Mutating a nanobody against a LuxR-family response regulator

The surface covered by this nanobody is made of two helices and the strand and loops that lie between them in sequence. It mixes small nonpolar patches with exposed backbone and charged side chains of both signs. It belongs to a LuxR-family DNA-binding response regulator from Bacillota, and the sequence used may be just one domain of that protein.

Target sequence: MNVIIVDDDRLVVSSLNTILETDPEIRVVGSGYSGAEALHLCQRLCPDLLLIDIRMDGLSGIEAAKRLMNQNPKAKYCF

Starting nanobody (VHH) sequence: QVQLQESGGGSVQAGGSLKLSCAASGRTSSIKTMGWFRQAPGQDREFVATIKSNGVTDYADSVKGRFTISRDNAKNTGYLQMNSLKPEDTAVYYCAADDVYNAYFPDHYDYWGQGTQVTVSS

Predicted structure:
């Protein structure tokens, strides 16, 4: 299962990278720090699951999630 | 932390091949992503390829099928095999590394080498 992690807090992203790498069925294929980066990463990498913090500044996680679900309706999302 | 040293750059005729190396030293066990970026005069630093410790690779569209990224974990060394080189591949090539599974954004990488020149003559 290919996973992308997005959170504006670099420590959260690093911690989730470490936690998820212990599961052999999970492959982290990219990390990002904004809603705009989440959109770019999902379009290019086409993950099976996106872990995204909906409270991010700028393009909000909620707005990014709406755009992503429209673009990638078969992907799973965890907010 | 981590120090990166590139080698293997040089001049080659179009259609030729080069193999770049990136030797990592320091706290290398924390490295989750190694990557190659390049910069031609007057241009921004451009993504070339990444390899993650979980085996995931990614390539810029302009180099797919011609370049191959690899790593030797025992030597803490990454490699970029560059085949079918074109004059537009002329650039300074930079090795980068990070403690996170990063993708193609250069500002996400904390560790950088000093660069190695690749020149492809027509």
């Amino acid at each position: 299962m290919n996973v992308i992690i997005v959170d504006d807090d670099r420590l959260v992203v690093s911690s989730l990278n470490t936690i998820l790498e212990t599961d052999p069925e999970i492959r982290v294929v990219g990390s990002g720090y904004s809603g705009a980066e989440a959109l770019h990463l999902c379009q290019r990498l086409c993950p099976d699951l996106l872990l995204i913090d909906i409270r991010m500044d700028g393009l909000s996680g909620i707005e990014a999630a709406k755009r992503l679900m429209n673009q990638n309706p078969k992907a799973k999302y965890c907010f | 932390q981590v120090q990166l040293q590139e080698s293997g750059g040089g001049s080659v005729q179009a259609g030729g091949s080069l193999k770049l190396s990136c030797a990592a030293s320091g706290r290398t066990s924390s490295i989750k992503t190694m990557g190659w970026f390049r910069q031609a005069p007057g241009q921004d630093r451009e993504f070339v390829a990444t390899i993650k410790s979980n085996g995931v690779t990614d390539y810029a569209d302009s180099v797919k099928g011609r370049f191959t990224i690899s790593r030797d974990n025992a030597k803490n060394t990454g490699y970029l095999q560059m085949n079918s080189l074109k004059p537009e591949d002329t650039a300074v090539y930079y090795c980068a590394a990070d403690d996170v599974y990063n993708a193609y954004f250069p500002d996400h990488y904390d560790y950088w080498g000093q660069g190695t020149q690749v020149t492809v003559s027509s």

All structures and binding outcomes described here are computed, and none is measured. Residues are numbered sequentially along each chain, without an antibody numbering scheme. Mutations are always in the nanobody, and each variant is compared with the parent sequence, meaning the best design up to that point.

The first variant is Tyr101Leu + Tyr104Phe, both in CDR3. Tyr101 lies against the target's Asn17, Glu21 and Val28, hydrogen-bonds to Glu21, and uses its backbone to bond to Asn17 and Ser31. Tyr104 rests on the target's Leu41 and Arg44 and hydrogen-bonds to the backbone of His40 and Leu41. The modelled interface deteriorates. Leu101 keeps the packing and backbone bonds but loses the bond to Glu21, which the nanobody's Ser53 now makes. Phe104 spreads onto the target's His40 and Leu45 but forms no hydrogen bonds. Losing either hydroxyl could be the cost.

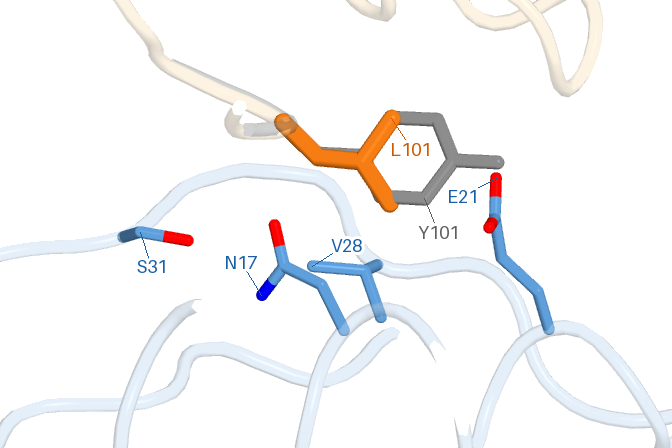
Tyr101Leu beside the target's Asn17, Glu21, Val28 and Ser31, with the old side chain gray, the new one orange and target residues blue. In every panel, a dashed line is a polar contact in that particular model; only those that persist from model to model count as bonds in the text.

Val100Thr + Asp110Trp changes a CDR3 valine that touches the target's Ser14 and a CDR3 aspartate that forms a salt bridge with its Arg10. Here the modelled interface deteriorates sharply, and the nanobody can no longer be placed reliably. Threonine adds polarity at a packing contact, and tryptophan replaces a charge with a bulky ring. Either might be responsible.

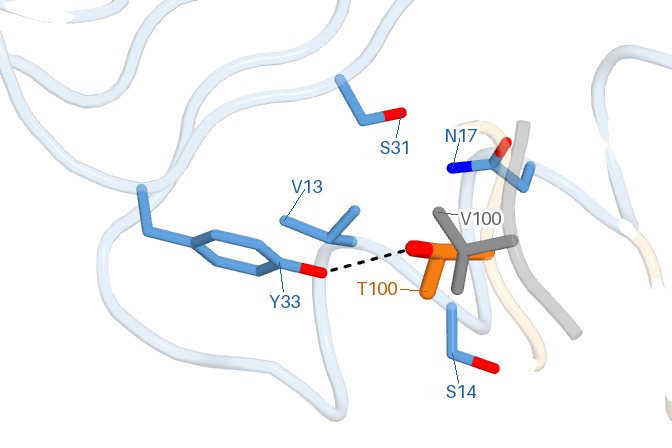
Val100Thr near the target's Val13, Ser14, Asn17, Ser31 and Tyr33.

His108Ala + Tyr109Phe alters neighbours in CDR3. His108 leans on the target's Tyr33 and hydrogen-bonds to Glu37, while Tyr109 has no lasting contact with the target. The result is a large deterioration, with no dependable model of the complex. Alanine can supply neither the ring nor the hydrogen bond, which is the simplest explanation, although Tyr109 could matter to the shape of the loop.

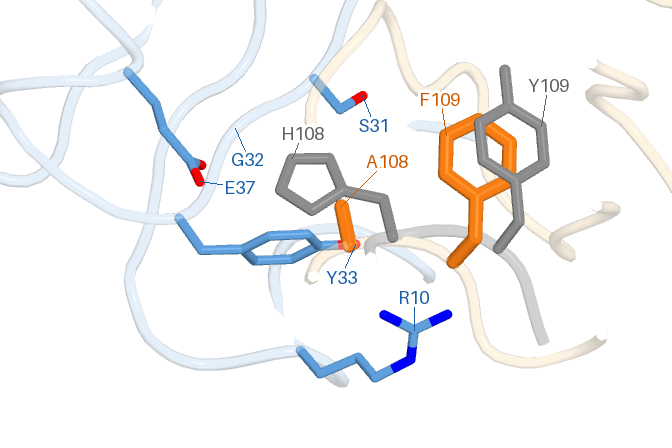
His108Ala + Tyr109Phe with the target's Arg10, Ser31, Gly32, Tyr33 and Glu37.

Asp98Gly + Tyr104Met replaces a CDR3 aspartate that only grazes the target's Arg10, along with the tyrosine bonded to the backbone of its His40 and Leu41. The modelled interface deteriorates greatly, leaving the binding geometry uncertain. Glycine may loosen the base of the loop, and methionine cannot reproduce the hydroxyl's bonds, but the two effects are not separated.

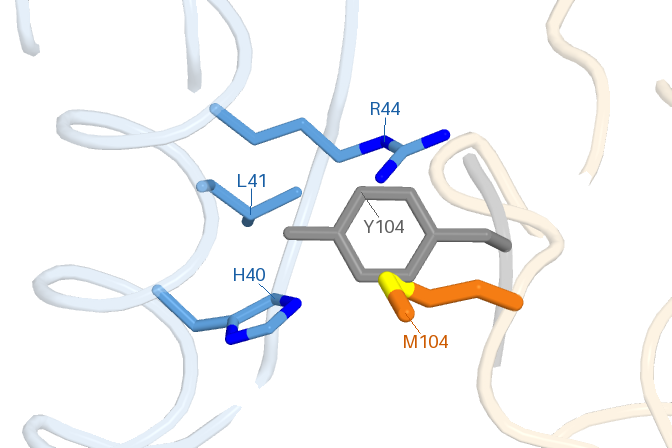
Tyr104Met beside the target's His40, Leu41 and Arg44.

Val56Gly removes a CDR2 side chain that sits against Arg27 and Val29 on the target's strand and adjoining loop. With this single mutation the modelled interface deteriorates. Gly56 has no steady contact, so the valine's nonpolar packing probably helps in this parent sequence.

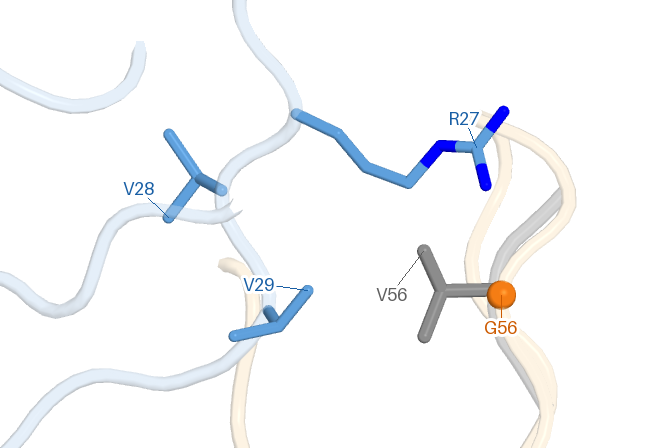
Val56Gly beside the target's Arg27, Val28 and Val29.

Val56Trp + Tyr104Trp puts tryptophans in place of the valine touching the target's Arg27 and Val29 and the tyrosine touching its Leu41 and Arg44. The modelled interface deteriorates. Trp56 reaches only the partners valine already had. Trp104 adds contact with the target's His40 and Leu45 but gives up the bonds to the helix backbone, as phenylalanine did. Extra ring surface apparently does not make up for what this pair disturbs.

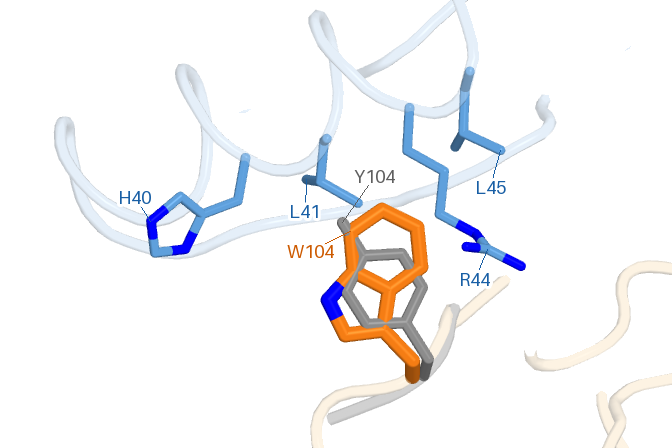
Tyr104Trp beside the target's His40, Leu41, Arg44 and Leu45.

Tyr101His puts a smaller ring where tyrosine spans the target's Asn17, Glu21 and Val28. This brings a deterioration of the modelled interface. His101 retains the backbone bonds and the Val28 contact, but loses the packing against Asn17 and Glu21 and the hydrogen bond to Glu21. Nearby, the nanobody's Tyr104 loses its bond to the target's Leu41. Histidine is probably too short to cover the site as tyrosine does.

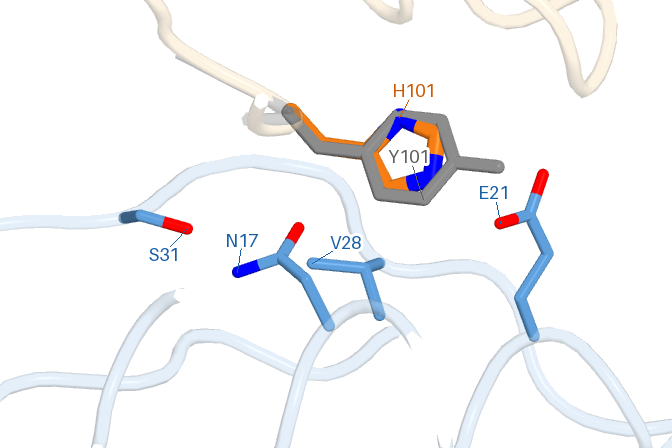
Tyr101His with the target's Asn17, Glu21, Val28 and Ser31.

Asp110Glu lengthens, by one methylene, the acidic side chain paired with the target's Arg10. The modelled interface improves, and this variant becomes the parent sequence. Yet Glu110 only brushes Arg10, and the salt bridge is gone. The contacts do not explain the gain, though they suggest that this particular bridge is dispensable.

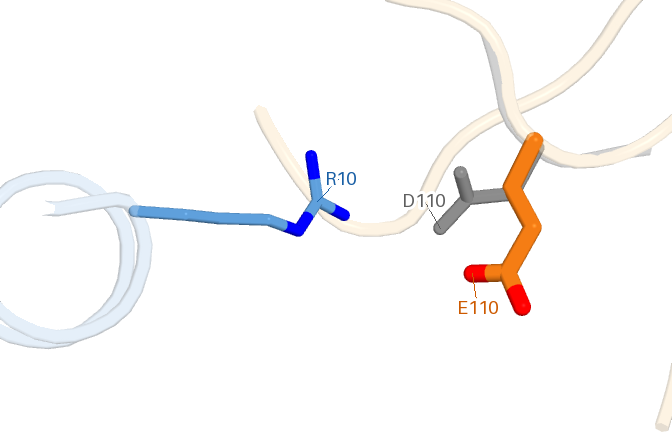
Asp110Glu near the target's Arg10.

Tyr101Trp enlarges the ring that lies against the target's Asn17 and Val28 and bonds to its Glu21. A large deterioration follows, and the prediction settles on no trustworthy arrangement. The indole may be too wide to fit while the backbone stays bonded to the target's Asn17 and Ser31, and it lacks tyrosine's hydroxyl.

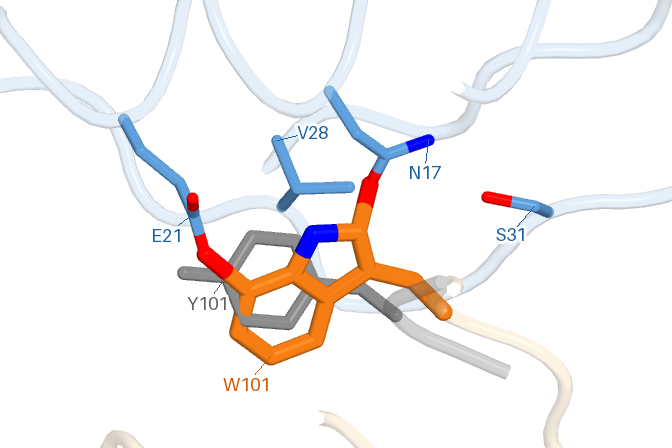
Tyr101Trp with the target's Asn17, Glu21, Val28 and Ser31.

Asn54Tyr + Tyr104Asp changes a CDR2 asparagine bonded to the backbone of the target's Val28 and the CDR3 tyrosine set against its His40, Leu41 and Arg44. The modelled interface improves, and both mutations enter the parent sequence. Tyr54 keeps the Val28 bond and also lies against Arg27. Asp104 hydrogen-bonds to His40 and forms a salt bridge with Arg44, touching both, and the nanobody's Phe105 gains contact with His40. Some contacts go, including Val56 with the target's Val29 and the Tyr59 backbone with its Arg44. A carboxylate plausibly suits this histidine and arginine better than a ring does.

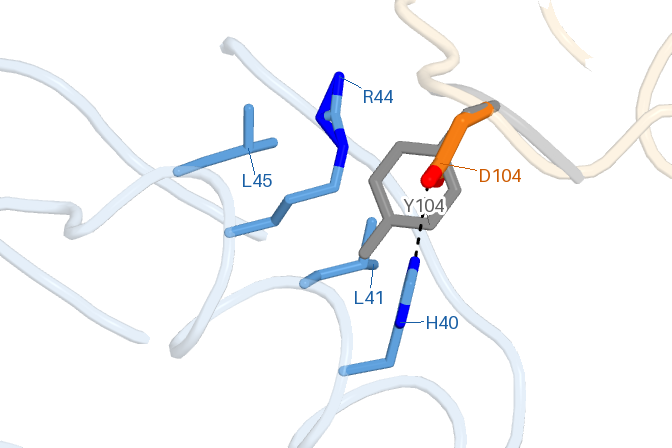
Tyr104Asp beside the target's His40, Leu41, Arg44 and Leu45.

Tyr54Asn restores the original residue where tyrosine touches the target's Arg27 and bonds to its Val28. The modelled interface is essentially unchanged, and the parent sequence keeps Tyr54. Asn54 makes the same backbone bond, and as the Arg27 contact goes, the nanobody's Val56 regains the target's Val29. Because this variant retains Asp104, it points to the aspartate as the main source of the preceding gain.

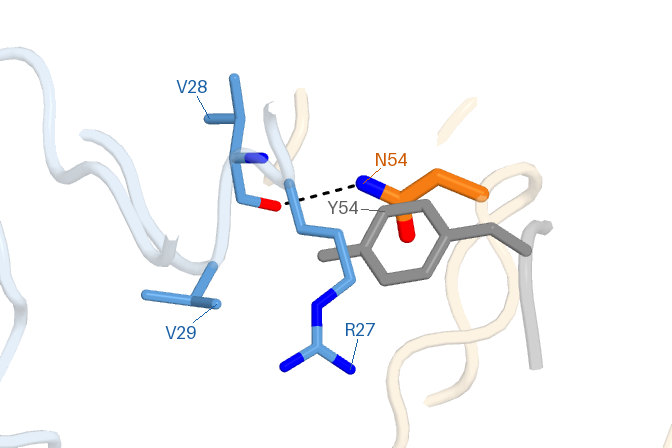
Tyr54Asn beside the target's Arg27, Val28 and Val29.

Val56Gly + Asn102His replaces the valine, which now touches only the target's Arg27, and a CDR3 asparagine that skims its Val29, Gly30 and Ser31. With this pair the modelled interface improves, and both mutations are carried forward. His102 settles against the target's Tyr33, Gly56 makes no steady contact, and Tyr54 gains packing against the target's Val28. The nanobody's Lys52 loses a bond to the Val29 backbone, and its Asp98 loses a salt bridge with Arg10. The new ring contact is a plausible benefit, since Val56Gly alone was unfavorable earlier. However, the valine's surroundings have changed since then, and His102 is not tested alone.

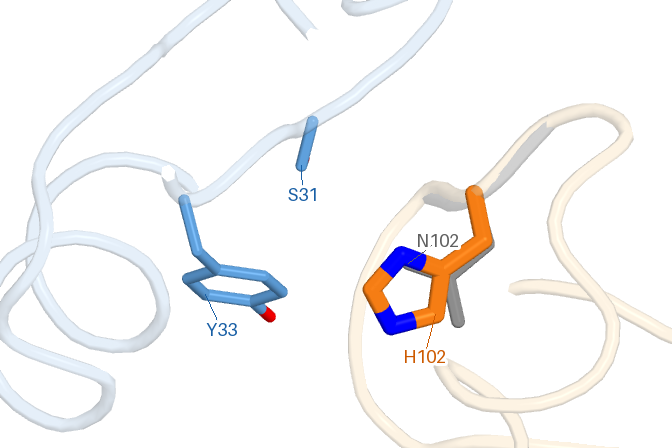
Asn102His with the target's Ser31 and Tyr33.

Tyr54Asn + Asp104Tyr reverts the tyrosine lying on the target's Arg27 and Val28 and the aspartate engaging its His40 and Arg44. The modelled interface deteriorates markedly. Asn54 still touches Arg27 and bonds to Val28. Tyr104 recovers its bonds to the helix backbone but cannot form the salt bridge, and Tyr101 loses packing against the target's Asn17. Since Tyr54Asn alone made little difference in the previous parent sequence, losing the aspartate is the likelier cause.

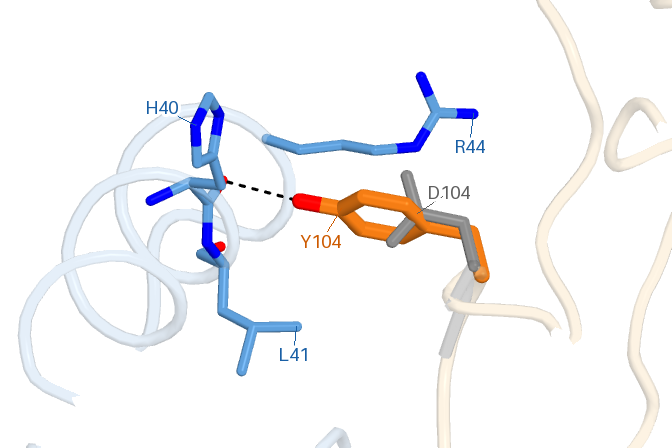
Asp104Tyr beside the target's His40, Leu41 and Arg44.

Phe105Met + Asp107Glu changes a CDR3 ring that covers the target's Glu37, His40 and Leu41, and an aspartate lying close to the like charge of Glu37. The modelled interface holds about level, so the parent sequence stays. Met105 touches the same residues, and Glu107 remains near Glu37. The pair seems to preserve both the nonpolar cover and the possible repulsion.

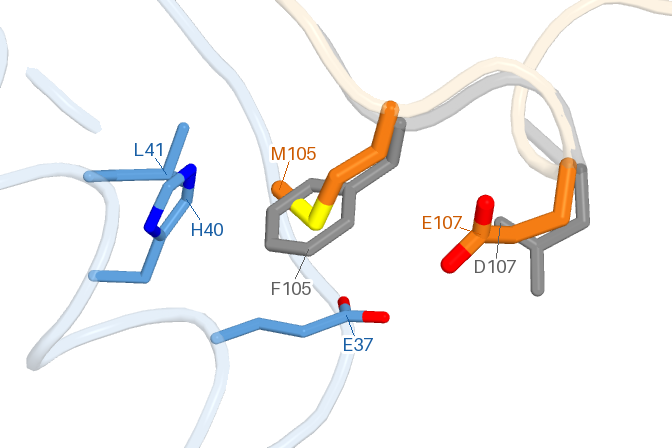
Phe105Met + Asp107Glu with the target's Glu37, His40 and Leu41.

Tyr54Leu + Asp104Glu replaces the tyrosine bonded to the target's Val28 backbone and the aspartate paired with its His40 and Arg44. The deterioration is large, and no reliable placement of the nanobody emerges. Leucine's side chain cannot hydrogen-bond, unlike asparagine's or tyrosine's, and glutamate may carry its charge too far out. Either could account for the result.

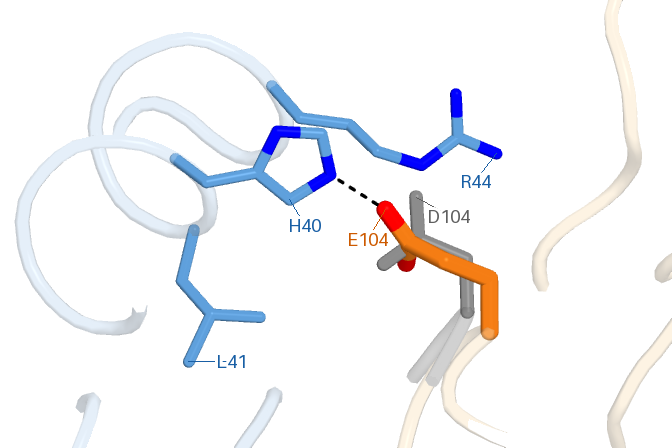
Asp104Glu beside the target's His40, Leu41 and Arg44.

Asp58Asn + Tyr101Glu changes a CDR2 aspartate that forms a salt bridge with the target's Arg44 and the tyrosine bonded to its Glu21. The modelled interface deteriorates steeply. Asn58 has only faint contact with Arg44 and Leu45, and Asp104 no longer packs against Arg44. Glu101 keeps the backbone bonds but sets a negative charge beside Glu21. A lost attraction and a new repulsion probably both contribute.

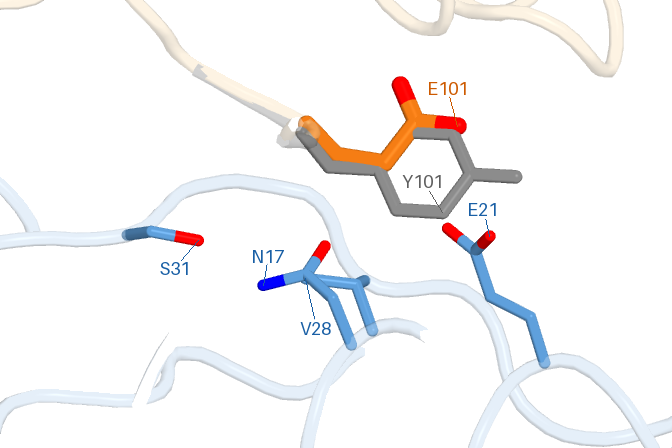
Tyr101Glu with the target's Asn17, Glu21, Val28 and Ser31.

The best design overall carries Asn54Tyr + Val56Gly + Asn102His + Tyr104Asp + Asp110Glu. Its modelled interface is greatly improved over the start and is predicted with confidence.

Final nanobody sequence: QVQLQESGGGSVQAGGSLKLSCAASGRTSSIKTMGWFRQAPGQDREFVATIKSYGGTDYADSVKGRFTISRDNAKNTGYLQMNSLKPEDTAVYYCAADDVYHADFPDHYEYWGQGTQVTVSS

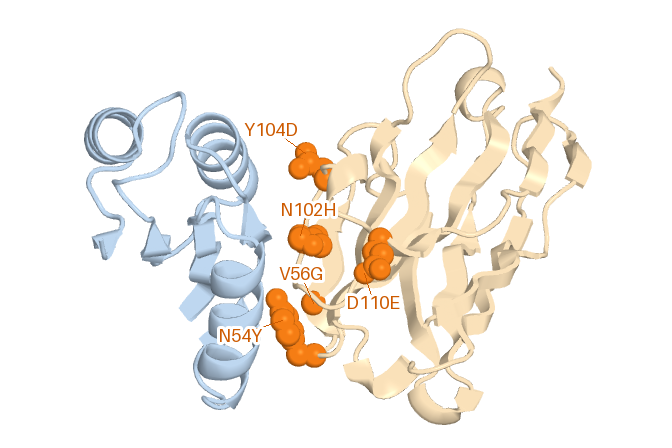
The whole final complex, with the target pale blue, the nanobody pale orange and side chains that differ from the start as orange spheres.

Against this target, the predictions favor a CDR3 anchored by Tyr101, whose backbone bonds to the target's Asn17 and Ser31 while its side chain covers Val28 and reaches Glu21. They also favor a short acidic residue, Asp104, at the target's His40 and Arg44. The best design surrounds these with further charge pairs, Asp58 with the target's Arg44 and Lys32 with its Glu21, and with His102 and His108 against its Tyr33, the latter also bonded to Glu37. Val100 supplies a small nonpolar contact with the target's Ser14, though none of these supporting residues is tested alone.

Position 54 appears to accept tyrosine or asparagine, either of which bonds to the target's Val28 backbone, and position 105 a nonpolar side chain such as phenylalanine or methionine. Glutamate is favored over aspartate at 110 for no evident reason, and the value of Val56 may depend on its neighbours. The predictions argue most clearly against replacing Tyr101 with a smaller or larger ring. With less certainty, because those mutations come in pairs, they discourage an acid next to the target's Glu21, stripping the side chain from His108, and giving position 104 a ring, a nonpolar chain or a longer acid.